Interviewer: What is the target?

Designer: It is cytochrome c6 from Methylotuvimicrobium, and the binder is a nanobody. All structures and binding outcomes here are computed, with no experimental support.

Interviewer: The target sequence is: MSKSLKIALFSALSLTAVGVAQANDVFNKNCVACHAGGKNVMNPDKTLSSESLEKNGVNSLDAIKKLVSEGKSPMPGFASTLSKEEIESVSAYVLEQAKKGW

The starting nanobody is: QVQLVESGGGLVQAGGSLRLSCAASGFTLSNSVAHWYRQAPGKEREWVAAIDVPNGLTHYADSVKGRFTISRDNAKNTVYLQMNSLKPEDTAVYYCNVLRLLGAKIIDDYWGQGTQVTVSA

In silico complex, binder last:
Amino acid sequence: MSKSLKIALFSALSLTAVGVAQANDVFNKNCVACHAGGKNVMNPDKTLSSESLEKNGVNSLDAIKKLVSEGKSPMPGFASTLSKEEIESVSAYVLEQAKKGW
Amino acid sequence: QVQLVESGGGLVQAGGSLRLSCAASGFTLSNSVAHWYRQAPGKEREWVAAIDVPNGLTHYADSVKGRFTISRDNAKNTVYLQMNSLKPEDTAVYYCNVLRLLGAKIIDDYWGQGTQVTVSA
Repeated sequence: MSKSLKIALFSALSLTAVGVAQANDVFNKNCVACHAGGKNVMNPDKTLSSESLEKNGVNSLDAIKKLVSEGKSPMPGFASTLSKEEIESVSAYVLEQAKKGW
Repeated sequence: QVQLVESGGGLVQAGGSLRLSCAASGFTLSNSVAHWYRQAPGKEREWVAAIDVPNGLTHYADSVKGRFTISRDNAKNTVYLQMNSLKPEDTAVYYCNVLRLLGAKIIDDYWGQGTQVTVSA
């Protein structure tokens, strides 16, 4: 049986995309001081990992948008400093990074 | 060789002030987040304050808001913690932490040795 079949199988495996971390300027300017790497310096048990987001009931776009908008002490709310579009963008970024493992 | 060297700790009476310094060597603080943590005897280490070095944004634990100020001096490659209106409850070893970043990703996580702060009644 030909070596061509093994090369084709290896090539198909090589084309499997590995998720790449995206840059997000809103996150890097406003969130990274406390949430770099998906961590949480203020409450180390409440990280931005998929597992933690699910455990704490903030594993949806709407839940994260509400949290970012309103804040939860000591995390500030951002409704007065970010647009609704920016809040949606950073909230979606958090979910995507959590899926990728940060 | 990377080092973070804290200084400025000591004994002070309640209501007094101290200024802690964290001098970085072996790297520049650019593209970093700096933190102060503290650990009181028999307690878990707790976060106190953060500064995003590039843009200067600061964040504080509720227990220190309005009393403590984190800052940096890029020319001296140094982070500071100004502690005012000190209380006996502020007694702890204070640690400097610097995270070097690439975007949101932590590429290095450096710690100092700590400096003792003791606040007497």

Where does it sit?

Designer: On a helical stretch of the target around F27 to C34 and the loop after it. Both chains are numbered sequentially, not by an antibody scheme. In CDR1, V33 rests on target V32 and A33, and H35 hydrogen-bonds to the backbone of target A33. Framework W47 covers target V41 and M42. CDR2 and CDR3 supply the other contacts. Each mutant is compared with the template, the best design so far.

Interviewer: What do the binder mutations D52Y, H59I and A104G do?

Designer: They are predicted to weaken binding greatly. In the template, CDR2's D52 grazes target V32 and A33, and H59 lies against target C34. CDR3's A104 touches target F27 and forms a backbone hydrogen bond with target G37. The mutant has no reliable pose, so no single mutation can be blamed.

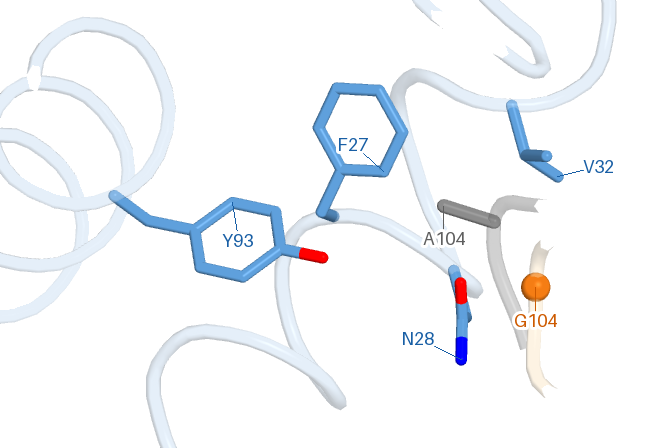
A104G beside target F27, V32 and Y93, with the old side chain gray, the new one orange and target residues blue. Here and below, any dashes link polar atoms that lie close in one sampled model; the text goes by what most predictions agree on, which may be fewer bonds.

Interviewer: And A104G with L99E?

Designer: That mutant is a poorer predicted binder. In CDR3, L99 only brushes target A36, whereas the negatively charged E99 forms a salt bridge with target K39. But G104 loses both the F27 contact and the G37 bond, and binder H35 loses its hydrogen bond. These losses seem to outweigh the charge pair.

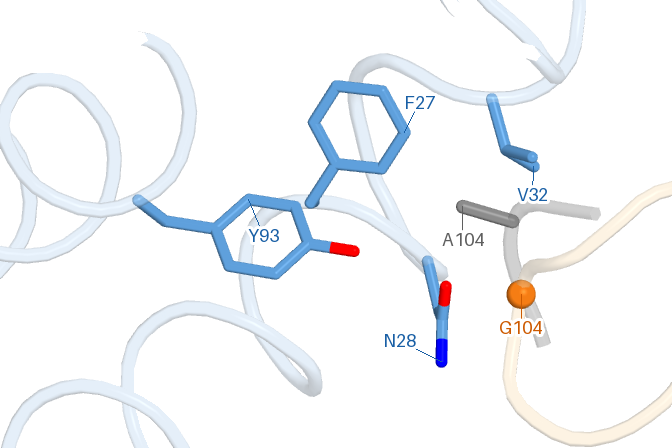
A104G with target F27, N28, V32 and Y93.

Interviewer: What about V33F and D52I?

Designer: The modelled interface deteriorates sharply, leaving no trustworthy pose. Both original residues face target V32 and A33. A phenyl ring and a branched hydrocarbon might crowd that spot, though this is only an inference.

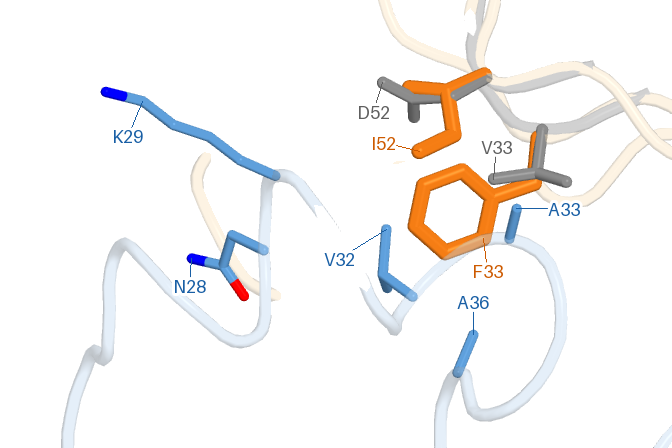
V33F and D52I laid onto the template's pose, near target V32 and A33.

Interviewer: How does D52N with I107V fare?

Designer: It is expected to enhance affinity, and becomes the template. Where D52 made only glancing contact, N52 hydrogen-bonds to the backbone of target N28. An amide can donate a hydrogen bond, which a charged carboxylate cannot. CDR3 position 107 has no lasting target contact before or after, so N52 is the likelier cause, though it is not isolated.

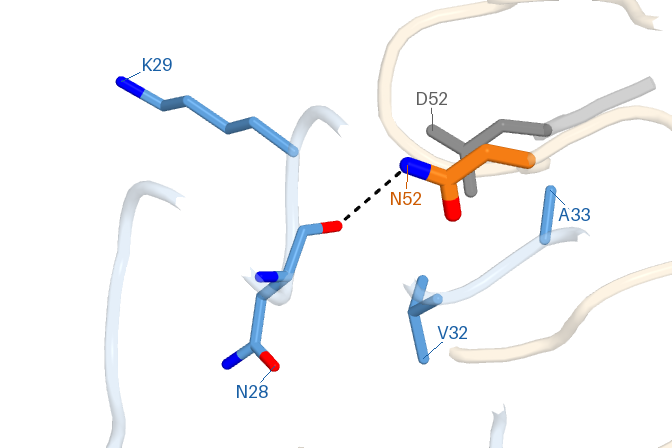
D52N with target N28, K29, V32 and A33.

Interviewer: Take N55L, L101R and G103K together.

Designer: They are predicted to be very harmful, and no dependable pose emerges. In CDR2, leucine cannot reproduce the side-chain hydrogen bond from N55 to the backbone of target K29. In CDR3, L101 lay on target V32 and G103 skimmed target N28 and V32. Long, positively charged side chains may suit that largely nonpolar spot badly.

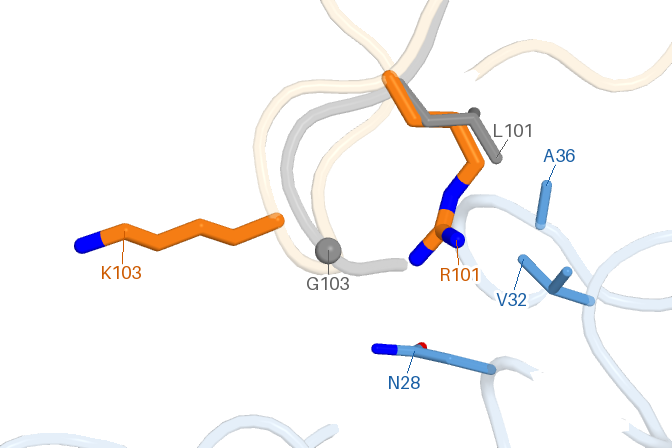
L101R and G103K laid onto the template's pose, near target N28, V32 and A36.

Interviewer: What happens with N52Y and A104G?

Designer: The pair is predicted to weaken binding substantially. Y52 trades the hydrogen bond for packing against target N28 and V32. G104 loses its hold on target F27 and G37, and binder L101 leaves target V32. Binder A50 gains contact with target A33, and D109 pairs with target K39, but these apparently cannot offset the loosened CDR3.

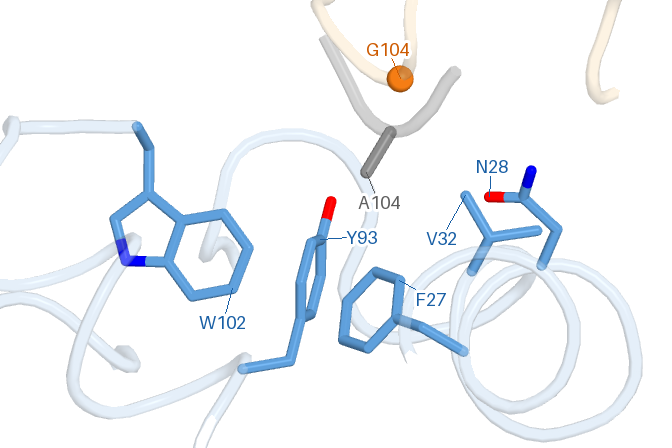
A104G with target F27, V32, Y93 and W102.

Interviewer: And H59N with L99G?

Designer: This is a much poorer predicted binder, with no credible pose. Asparagine replaces the ring that lay against target C34, and glycine removes the side chain near target A36. Lost packing or a floppier CDR3 could be responsible.

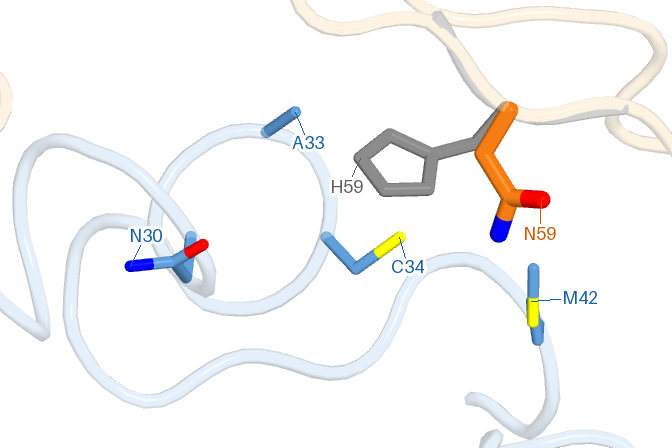
H59N laid onto the template's pose, near target A33, C34 and M42.

Interviewer: What about H59P and L99E?

Designer: The modelled interface improves, and both mutations join the template. Proline's compact, nonpolar ring reaches target A33 as well as C34, while histidine met only C34. E99 swaps a faint contact with target A36 for the salt bridge to target K39, although binder I106 stops touching that lysine. Either mutation could contribute.

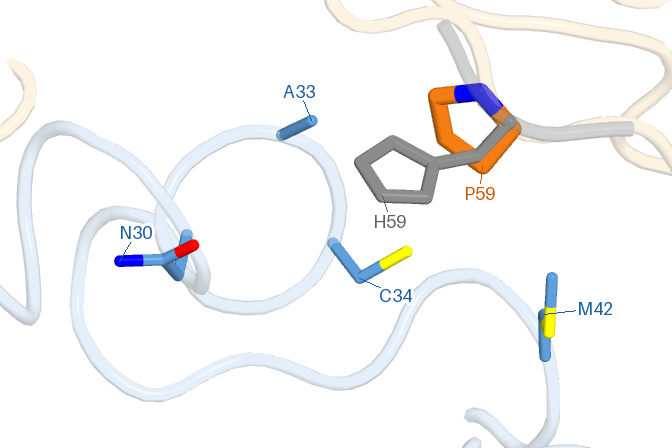
H59P with target N30, A33, C34 and M42.

Interviewer: What do P59H and I106L do?

Designer: They are expected to reduce affinity considerably. H59 keeps target C34 but gives up A33. In CDR3, L106 covers target A36 and G37 just as isoleucine did, yet nearby A104 loses target F27 and its bond to G37. The different branching may displace the loop, but the reversal at 59 could also matter.

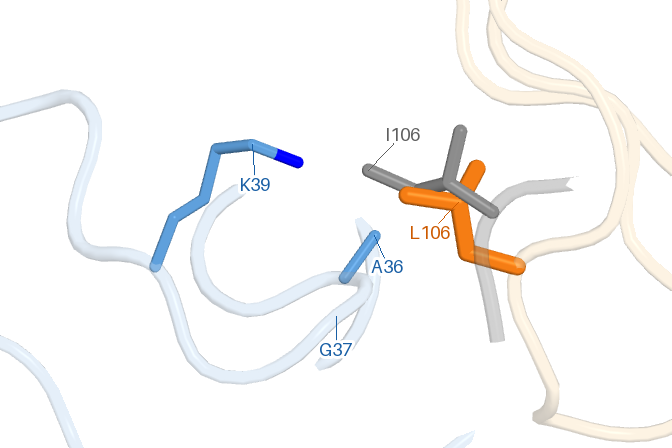
I106L with target A36, G37 and K39.

Interviewer: How about P59L with A104S?

Designer: They are predicted to weaken binding. L59 retains target A33 but exchanges C34 for M42. S104 keeps alanine's contacts, adds target W102 and hydrogen-bonds to target Y93. Those additions look favorable, so the cost may lie in losing proline's fit against C34.

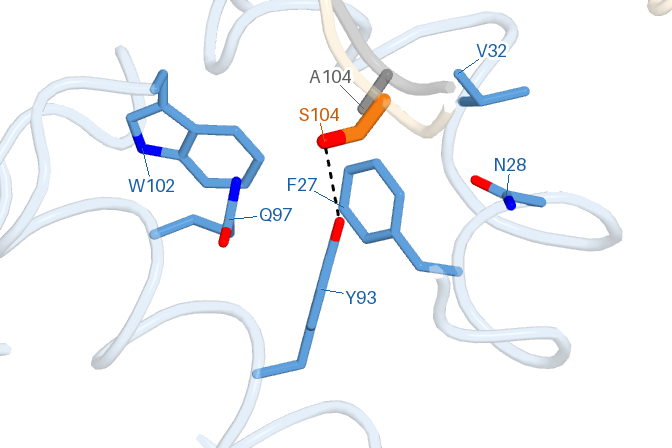
A104S with target F27, Y93 and W102.

Interviewer: And N55E with L101W?

Designer: The modelled interface deteriorates badly, and the binder cannot be placed with confidence. Glutamate lacks the amide with which N55 could donate a bond to the backbone of target K29. Tryptophan may also be too large for leucine's place on target V32 and A36.

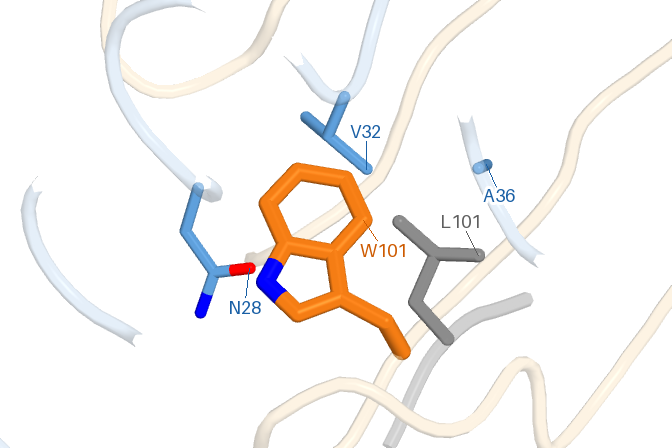
L101W with target N28, V32 and A36.

Interviewer: What comes of L101N and I106V?

Designer: They make a far poorer predicted binder. Polar N101 only grazes target V32 and A36, where leucine packed. The shorter V106 keeps target A36 but no longer reaches G37. CDR2's L57 picks up target N30, which seemingly cannot make up for the thinner hydrophobic cover.

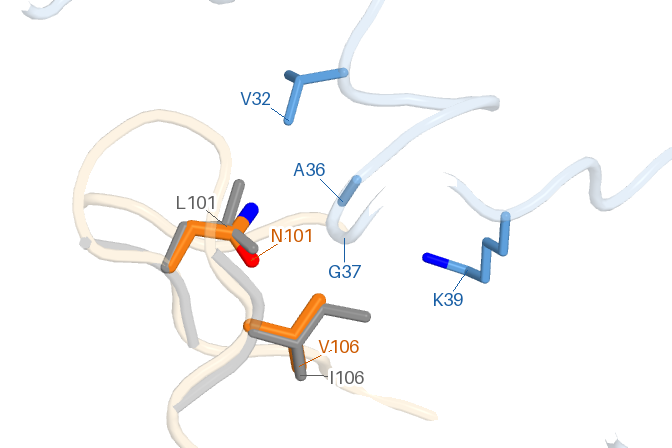
I106V and L101N near target V32, A36 and G37, with the old binder laid onto the new pose.

Interviewer: Consider N52T with L101P.

Designer: That combination is predicted to be severely harmful, and yields no convincing pose. Threonine may not reach the backbone of target N28 as asparagine does. Proline removes the leucine lying on target V32 and A36, and could bend CDR3.

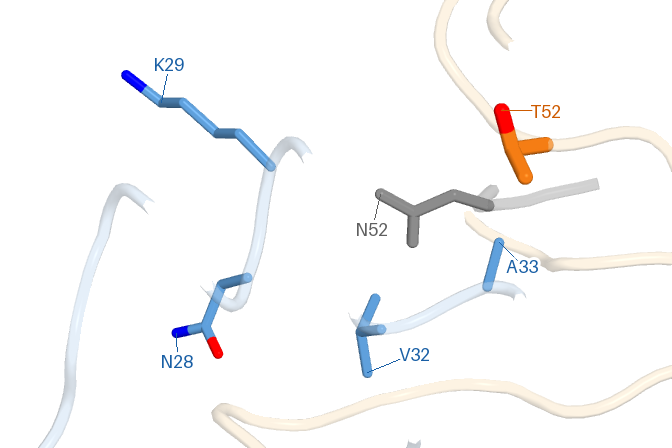
N52T with target N28, K29, V32 and A33.

Interviewer: What about V33S and N52L?

Designer: They are expected to reduce affinity markedly. Binder V33 packed on target V32 and A33, but the small, polar S33 hardly meets even A33. L52 touches target V32 while forfeiting the bond to target N28. One new hydrophobic contact appears not to repay both losses.

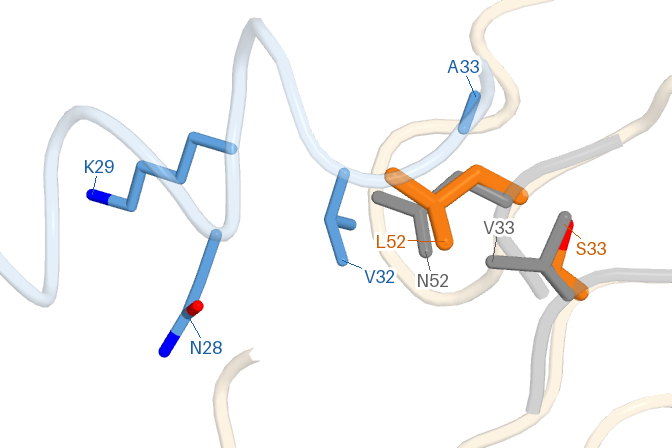
N52L and V33S with target N28, V32 and A33.

Interviewer: And V33P with G103R?

Designer: The modelled interface deteriorates greatly as the binder shifts position. P33 holds only target A33, and R103 finds no stable partner where glycine skimmed target N28 and V32. Binder P59 leaves target A33 and C34, and N52 moves its bond from target N28 to K29. Binder H35 bonds to target A33 and W47 reaches target P74, but the new arrangement seems to fit less well.

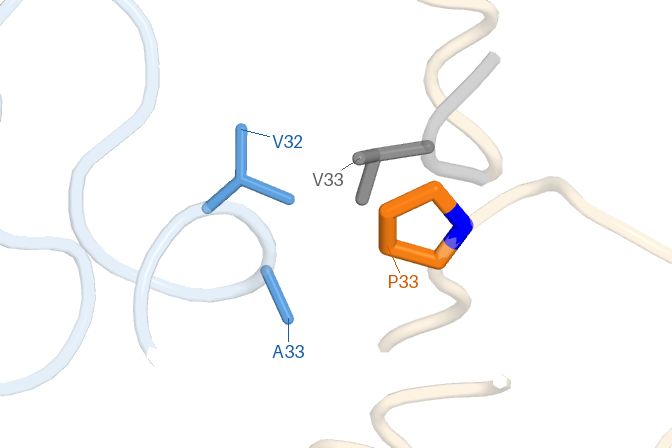
V33P with target V32 and A33.

Interviewer: How do N52Q, E99D and A104I fare?

Designer: They are predicted to weaken binding a great deal, and the contacts do not explain it. Q52 keeps the bond to target N28 and adds V32. D99 still pairs with target K39. I104 preserves alanine's contacts and adds target W102, while binder L57 gains target N30. More contacts need not mean a better fit.

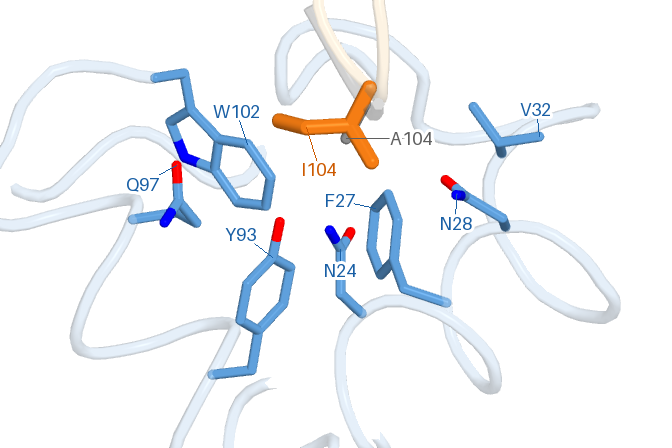
A104I with target F27, Y93 and W102.

Interviewer: What about N52Y, A104G and K105N?

Designer: This mutant is a better predicted binder and becomes the template. Y52 replaces its predecessor's hydrogen bond with packing on target N28 and V32. G104 gives up target F27, but its backbone keeps the G37 bond and adds one to target Y93. N105 rests on target W102, where lysine had no steady partner, and binder G103 gains a backbone bond to target N28.

Glycine's flexibility may let the CDR3 tip settle closer. The earlier N52Y and A104G mutant lacked N105, P59 and E99, so the opposite outcome cannot be credited to K105N alone.

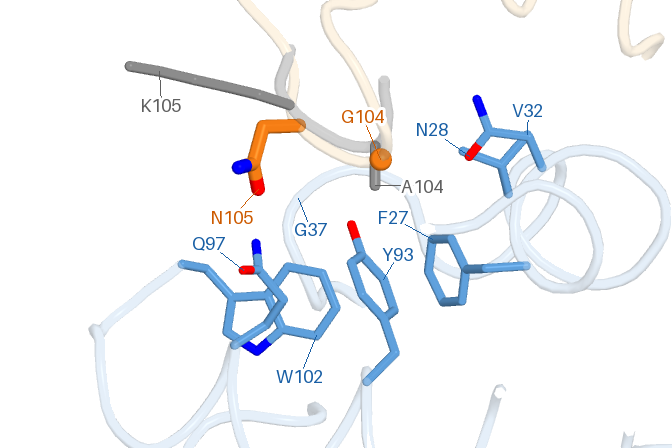
A104G and K105N with target N28, G37, Y93 and W102.

Interviewer: And A50T with L101F?

Designer: They are predicted to be strongly harmful, with no reliable pose. CDR2's A50 lightly touches target A33, and L101 sits on target V32. Enlarging both may overfill the space beside the helix.

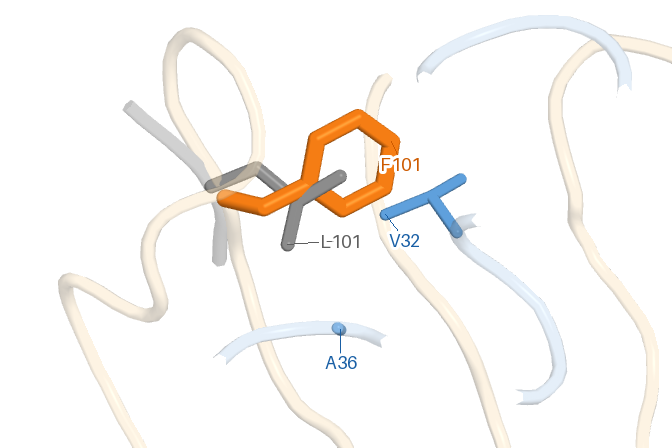
L101F with target V32 and A36.

Interviewer: Which design is best overall?

Designer: The one carrying D52Y, H59P, L99E, A104G, K105N and I107V. It is a far better predicted binder than the start, with a confidently modelled interface.

Its sequence is: QVQLVESGGGLVQAGGSLRLSCAASGFTLSNSVAHWYRQAPGKEREWVAAIYVPNGLTPYADSVKGRFTISRDNAKNTVYLQMNSLKPEDTAVYYCNVERLLGGNIVDDYWGQGTQVTVSA

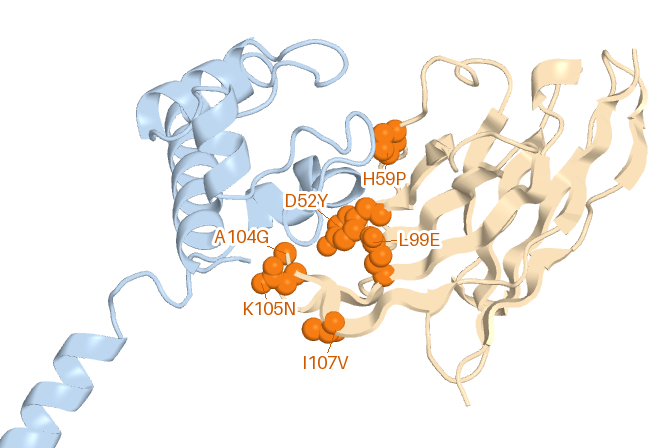
The final complex, with the target pale blue, the binder pale orange and side chains that differ from the start as orange spheres.

Interviewer: So what does this target want from a binder?

Designer: The predictions favor close hydrophobic cover of target V32, A33 and C34, supplied by binder V33, L101, P59 and, in the right setting, Y52. Binder I106 covers target A36 and G37, W47 covers target V41 and M42, and L57 meets target N30. Around these, the predictions favor an amide at binder 55 for the backbone of target K29, and glutamate at 99 for target K39.

At the CDR3 tip, they favor G103 and G104, whose backbones bond to target N28, G37 and Y93, with N105 against target W102. Glycine at 104 appears in an improved design only alongside Y52, P59, E99 and N105.

They disfavor replacing binder V33, N55, L101 or I106, and placing long, positively charged side chains at 103. Every such mutant is a much poorer predicted binder, though each carries other mutations too, so these warnings are strongest where they recur, above all at L101.